Researcher: The target is the monooxygenase ycnE from Rothia: MIGVYAGVSVKPEHVEEFLASTPALVEASRKDAGNISYDFGPATGVPPAGEPRVFAFIERWESQQALEAHMATEHFGTAVKTWEPLLAAELDVRIFEM

The starting antibody Fv, numbered sequentially along each chain, is: VH: QVQLQESGPGLVKPSETLSLTCTVSGFTISDDSWHWVRQAPGKGLEWLGVIDDEETTYYNTPFTSRLTISVDTSKNQFSLKLSSVTAADTAVYYCARQLVLALDHWGQGTLVTVSS VL: EIVLTQSPDFQSVTPKEKVTITCRASQSVGFGLHWYQQKPDQSPKLLIKHAKNLNSGIPSRFSGSGSGTDFTLTINSLEAEDAATYYCQQLSGGVVTFGQGTKLEIK

Co-folded model of the target and the binder:
Amino acid sequence: MIGVYAGVSVKPEHVEEFLASTPALVEASRKDAGNISYDFGPATGVPPAGEPRVFAFIERWESQQALEAHMATEHFGTAVKTWEPLLAAELDVRIFEM
Amino acid sequence: QVQLQESGPGLVKPSETLSLTCTVSGFTISDDSWHWVRQAPGKGLEWLGVIDDEETTYYNTPFTSRLTISVDTSKNQFSLKLSSVTAADTAVYYCARQLVLALDHWGQGTLVTVSS
Amino acid sequence: EIVLTQSPDFQSVTPKEKVTITCRASQSVGFGLHWYQQKPDQSPKLLIKHAKNLNSGIPSRFSGSGSGTDFTLTINSLEAEDAATYYCQQLSGGVVTFGQGTKLEIK
């Protein structure tokens, strides 16, 4: 089983646009073969005004092959491409064997 | 304890078939994807091909007519056969395990010399 | 095919110096860029996976950054044992490519 943490730091002026993109990604990703869970939520607390908003995707996959296939999907590629101008920092992706 | 170990003849004559085996311990070979990579003396790394957990193979384009990668699950091994070798095939040959697009475990490598 | 181009090809470096090696992909690989160290007469060793994640047992002086097409490997405070050749690697559609390598030598 493979676990994934993806930390997302979003420019405050782009939070609404970023959040608008996430429901479709979550729905499609949960239908990808071998997905056990695919969850999205904001970091706890309220950031100071003008500071980036932080979110996370927390995922579980049956196998590394399932995660690799997910990363090759159109919905994954489109999301990452759409997010590029919206983020305050590079995505923080961490992958775990569990 | 995880280990990958290449084995096979170190000397192969031109036009013959180069045959190598990678013996895997610490992983179950049918659960993962397995690669062959080579390195000619003084040169960079050259990817040869992969066999996945469903025994599907992908080969680097220059090798598609000469290369065969296969598994033997009963021995926990996978193998490389490269036909019609020339001196240009002289290299150190490595086997490697794939973990989420990276090659996280490598064998020690075995030098194969193609010479008369 | 995705081509990986490293820079520089060769660098002569002094211990304690900060060293930066770049890898540029011909098309986006997302976070799917990995770094390897190869010392003379040894197998490649995975240093950095998925652009910035240190592999187990790798010293913290190594770091990675980038996404998409432009990636960087950084060695903060170089040690003599870091003299090696460094490769970047990606895997897309079942096909692996490596960069041409960057050789670091100690002055």

How does it sit?

Modeller: All structures and binding effects here are predicted, not measured. Heavy-chain CDR-H3, from Q98 to L101, hydrogen-bonds to the target's helical Q64 and E68, largely through backbone, while V100 nestles against target L67 and I95. Light-chain F31 touches target F76 and V93, and CDR-L2 lies along the target's strand from D92 to I95.

Researcher: How's binding affected by heavy-chain D31T, R97E and L101H together?

Modeller: Negatively, in the prediction. No reliable pose emerges. H101 may lose leucine's packing against target E68, and the new glutamate may repel target E97, but neither effect is isolated.

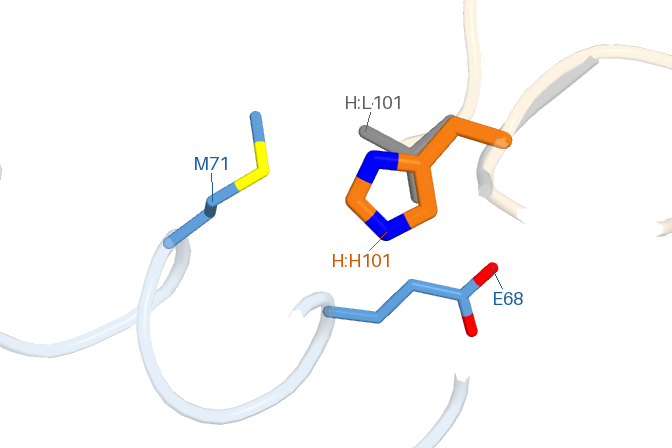
Heavy-chain L101H overlaid on the parent's pose, with the old side chain gray, the new orange, and target E68 and M71 blue. In every panel, a dashed line is a polar contact in that particular model; some don't hold up in repeat predictions, and the text doesn't count them.

Researcher: In which direction does heavy-chain Q98E with light-chain G30I and G32L push binding?

Modeller: Downward, as modelled, leaving the placement uncertain. Neither glycine has steady contacts in the parent sequence, whereas Q98 hydrogen-bonds to target E68. Glutamate could repel that acid, though any of these substitutions might contribute.

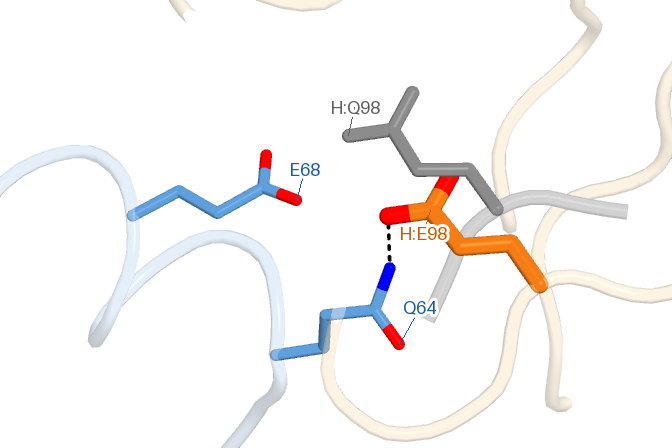
Heavy-chain Q98E beside target Q64 and E68.

Researcher: Does the light-chain G30M variant retain less affinity than the parent sequence?

Modeller: Yes, it is predicted to retain less. Glycine has no steady contact to lose and the variant's pose is unresolved, so contacts don't explain this.

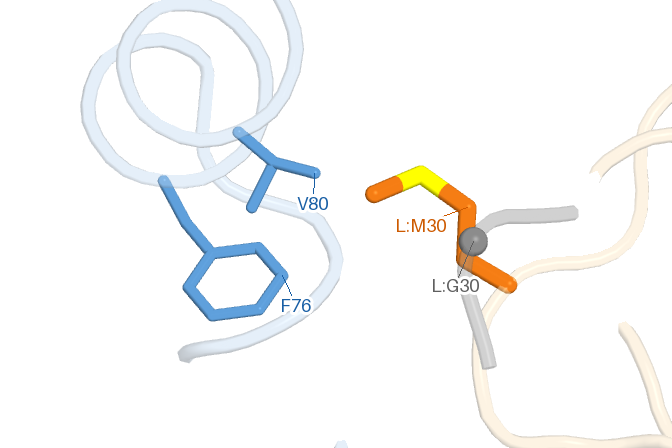
Light-chain G30M beside target F76 and V80.

Researcher: How's binding affected by heavy-chain L99F?

Modeller: Positively, by prediction. Phenylalanine keeps leucine's contacts with target Q64 and E97 and also reaches I2, suggesting that the ring fills the space better. Heavy-chain D104 also no longer sits near the like-charged target E97. This becomes the parent sequence.

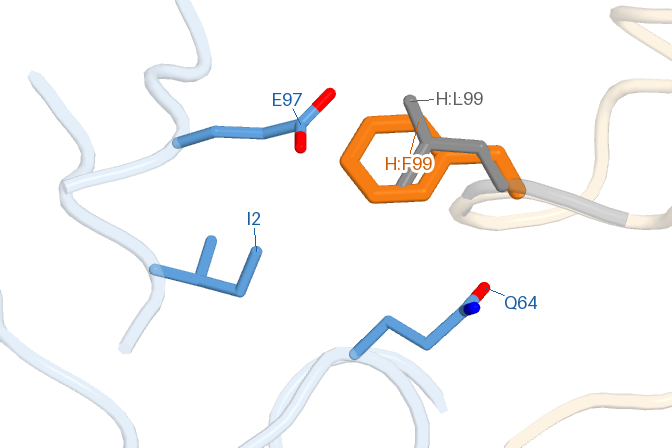
Heavy-chain L99F among target I2, Q64 and E97.

Researcher: In which direction does heavy-chain V100N push binding?

Modeller: Sharply downward, as computed, with no dependable pose. Valine rests against target L67 and I95 while its backbone bonds to Q64 and E68. A polar amide probably suits those hydrophobic neighbours poorly.

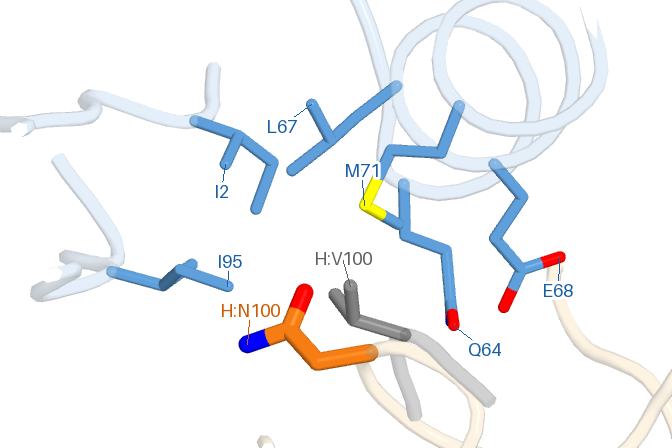
Heavy-chain V100N overlaid on the parent's pose near target Q64, L67, E68 and I95.

Researcher: Does light-chain N53W leave less affinity than the parent sequence has?

Modeller: Yes, far less is expected. Asparagine hydrogen-bonds to the backbone of target V93. Tryptophan may forfeit that bond and crowd the strand, although the variant cannot be placed reliably.

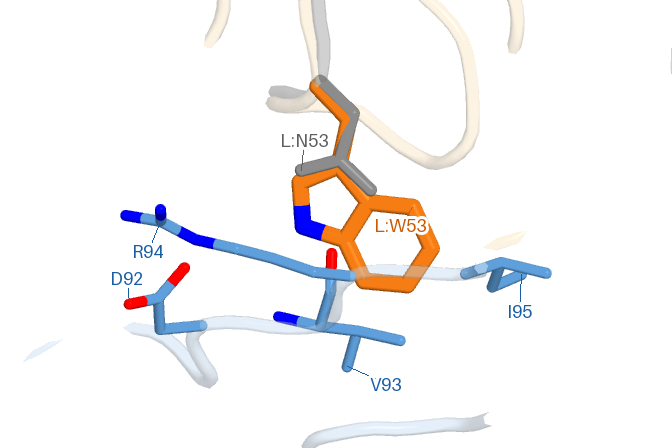
Light-chain N53W overlaid on the parent's pose along target D92 to I95.

Researcher: How's binding affected by heavy-chain I29V with light-chain G30M and K52T?

Modeller: Very positively, the prediction says, and all three carry forward. M30 gains hydrophobic contact with target F76 and V80, which glycine lacks. T52 lies against target E90, where lysine lies against D92. Heavy-chain position 29 has no steady contact either way. Since G30M alone fares worse in the starting design, any benefit from it seems to depend on its companions or on heavy-chain F99.

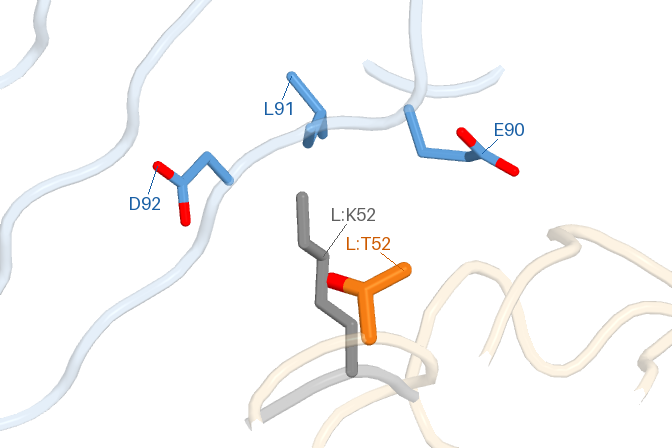
Light-chain K52T beside target E90, L91 and D92.

Researcher: Which way does heavy-chain V100R push binding?

Modeller: Steeply downward in the model, and no trustworthy pose remains. Arginine is long and charged, probably a poor fit where compact valine meets target L67 and I95, despite the acids nearby.

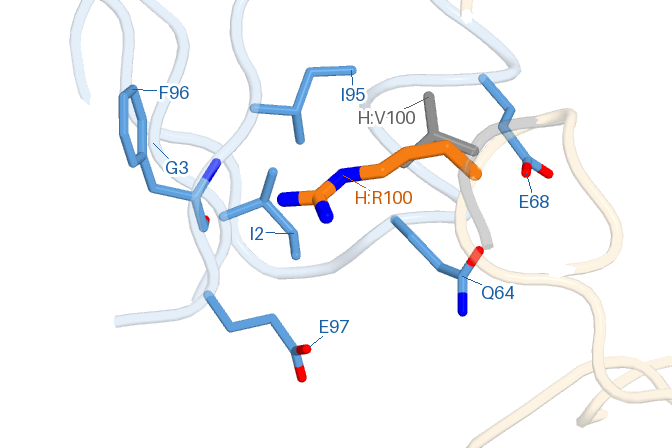
Heavy-chain V100R overlaid on the parent's pose near target I2, Q64, E68, I95 and E97.

Researcher: Does the variant with heavy-chain F99Y and L101W plus light-chain H50V retain less affinity?

Modeller: Yes, much less, by prediction, and its placement is unclear. In the parent sequence, F99 and H50 both touch target I95, while L101 meets E68 and M71. Enlarging the heavy-chain residues may crowd the site and valine may fall short of I95, but this round cannot separate them.

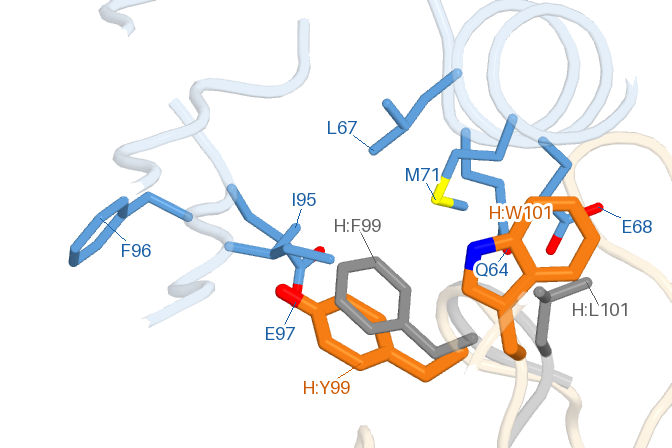
Heavy-chain L101W and F99Y overlaid on the parent's pose near target Q64, E68, M71, I95 and E97.

Researcher: How's binding affected by heavy-chain Q98K?

Modeller: Very negatively, as computed. Lysine still hydrogen-bonds to target Q64 and replaces glutamine's bond to E68 with a salt bridge. However, the backbone bond to Q64 disappears, as does heavy-chain D31's backbone bond to target Q65. The charge pair may come at the cost of the loops' fit.

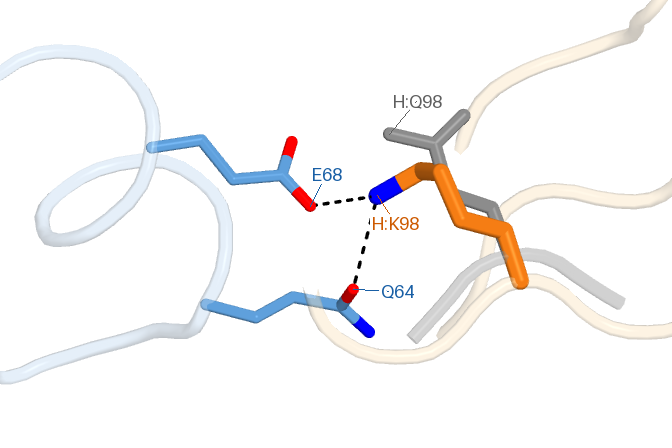
Heavy-chain Q98K beside target Q64 and E68.

Researcher: In which direction does the heavy-chain reversion F99L push binding?

Modeller: Strongly downward, in the prediction, with no settled pose. The ring by now touches target I2, Q64, I95 and E97, and the smaller leucine presumably cannot cover that surface.

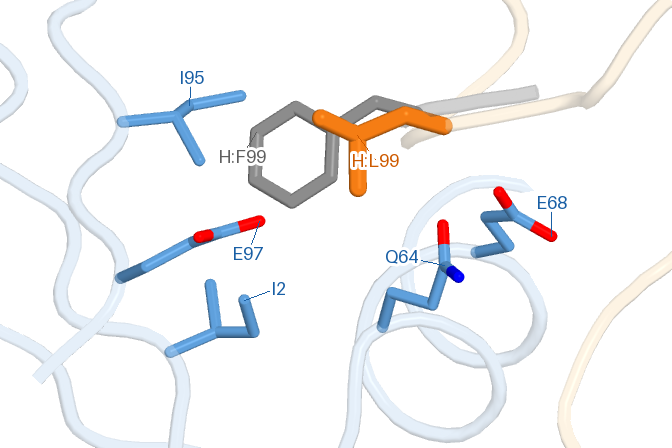
Heavy-chain F99L among target I2, Q64, E68, I95 and E97.

Researcher: Does the light-chain G32L variant retain less affinity than the parent sequence?

Modeller: No, it is predicted to hold more, so L32 joins the parent sequence. Where glycine makes no steady contact, leucine meets target M71, plausibly extending the hydrophobic interface. Its earlier appearance in a losing combination says little about its own effect here.

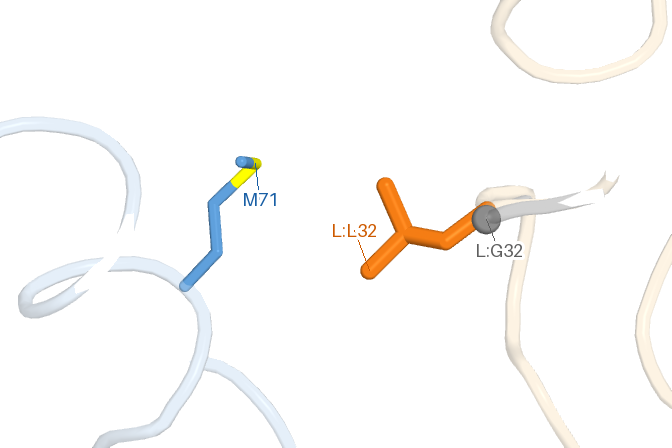
Light-chain G32L beside target M71.

Researcher: How's binding affected by light-chain T52N?

Modeller: It isn't, really, as modelled. Asparagine trades threonine's packing against target E90 for hydrogen bonds to E90 and the L91 backbone. These may merely replace bonds to water. The parent sequence keeps T52.

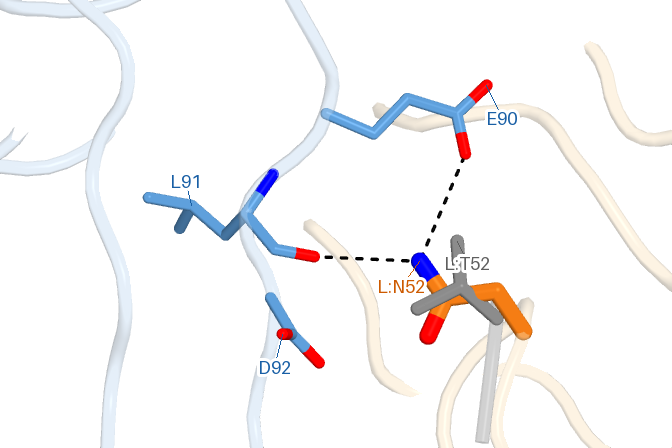
Light-chain T52N beside target E90, L91 and D92.

Researcher: Which way does light-chain N53I push binding?

Modeller: Downward, by prediction. Isoleucine still touches target V93, but its side chain cannot make asparagine's hydrogen bond to that backbone. Together with the tryptophan result, this suggests that the strand favors a small polar partner here.

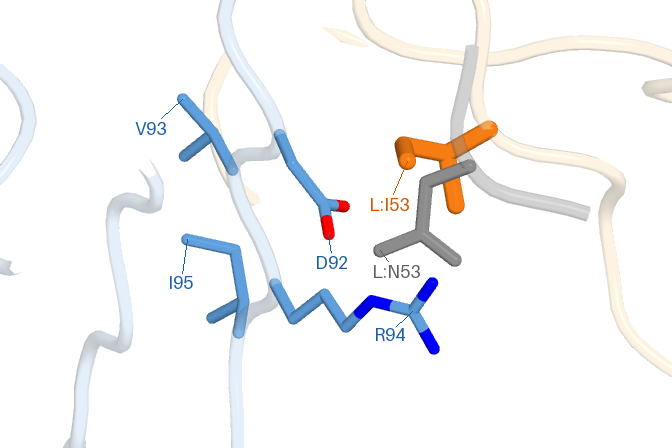
Light-chain N53I along target D92 to I95.

Researcher: Does the heavy-chain V100S variant retain less affinity?

Modeller: Yes, far less is expected, and no convincing pose forms. Serine probably loses valine's packing against target L67, unsettling the backbone bonds to Q64 and E68. As with asparagine and arginine, a hydrophilic side chain seems unsuited to this spot.

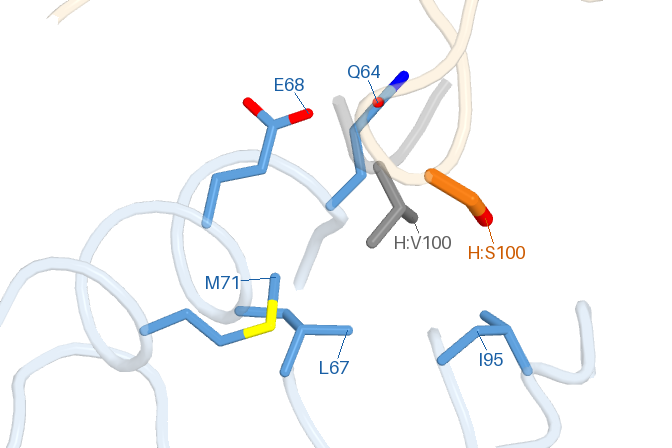
Heavy-chain V100S overlaid on the parent's pose near target Q64, L67, E68 and I95.

Researcher: Which design comes out best?

Modeller: The one carrying heavy-chain I29V and L99F with light-chain G30M, G32L and K52T. Its interface is confidently modelled, and its predicted binding is far better than the starting design's: VH: QVQLQESGPGLVKPSETLSLTCTVSGFTVSDDSWHWVRQAPGKGLEWLGVIDDEETTYYNTPFTSRLTISVDTSKNQFSLKLSSVTAADTAVYYCARQFVLALDHWGQGTLVTVSS VL: EIVLTQSPDFQSVTPKEKVTITCRASQSVMFLLHWYQQKPDQSPKLLIKHATNLNSGIPSRFSGSGSGTDFTLTINSLEAEDAATYYCQQLSGGVVTFGQGTKLEIK

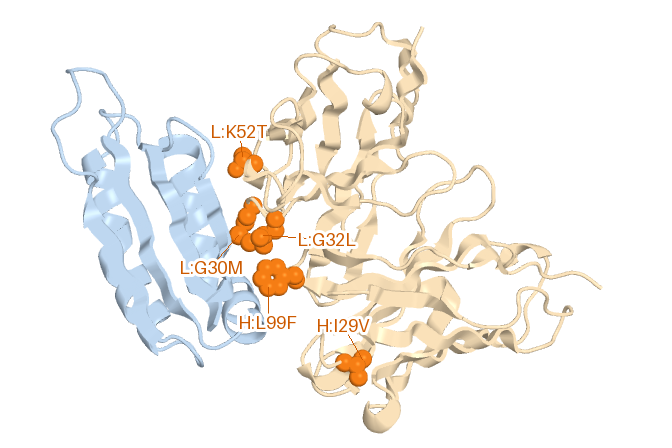
The whole final complex, with the target pale blue, the binder pale orange and the substituted side chains as orange spheres.

Researcher: What does this target want from a binder?

Modeller: The predictions favor a heavy-chain CDR-H3 whose backbone bonds to target Q64 and E68. It carries neutral Q98, aromatic F99 against target I2 and I95, compact hydrophobic V100 against L67, and L101 against M71, though L101 is varied only in combinations.

On the light chain, they favor hydrophobic M30, F31 and L32 over target M71, F76 and V80, with methionine's value depending on context. Light-chain N53 supplies a hydrogen bond to the target's V93 backbone, while position 52 accepts threonine or asparagine.

They disfavor polar or charged residues at heavy-chain 100, a return to leucine at 99, lysine at 98 despite its salt bridge, and bulky hydrophobic residues at light-chain 53.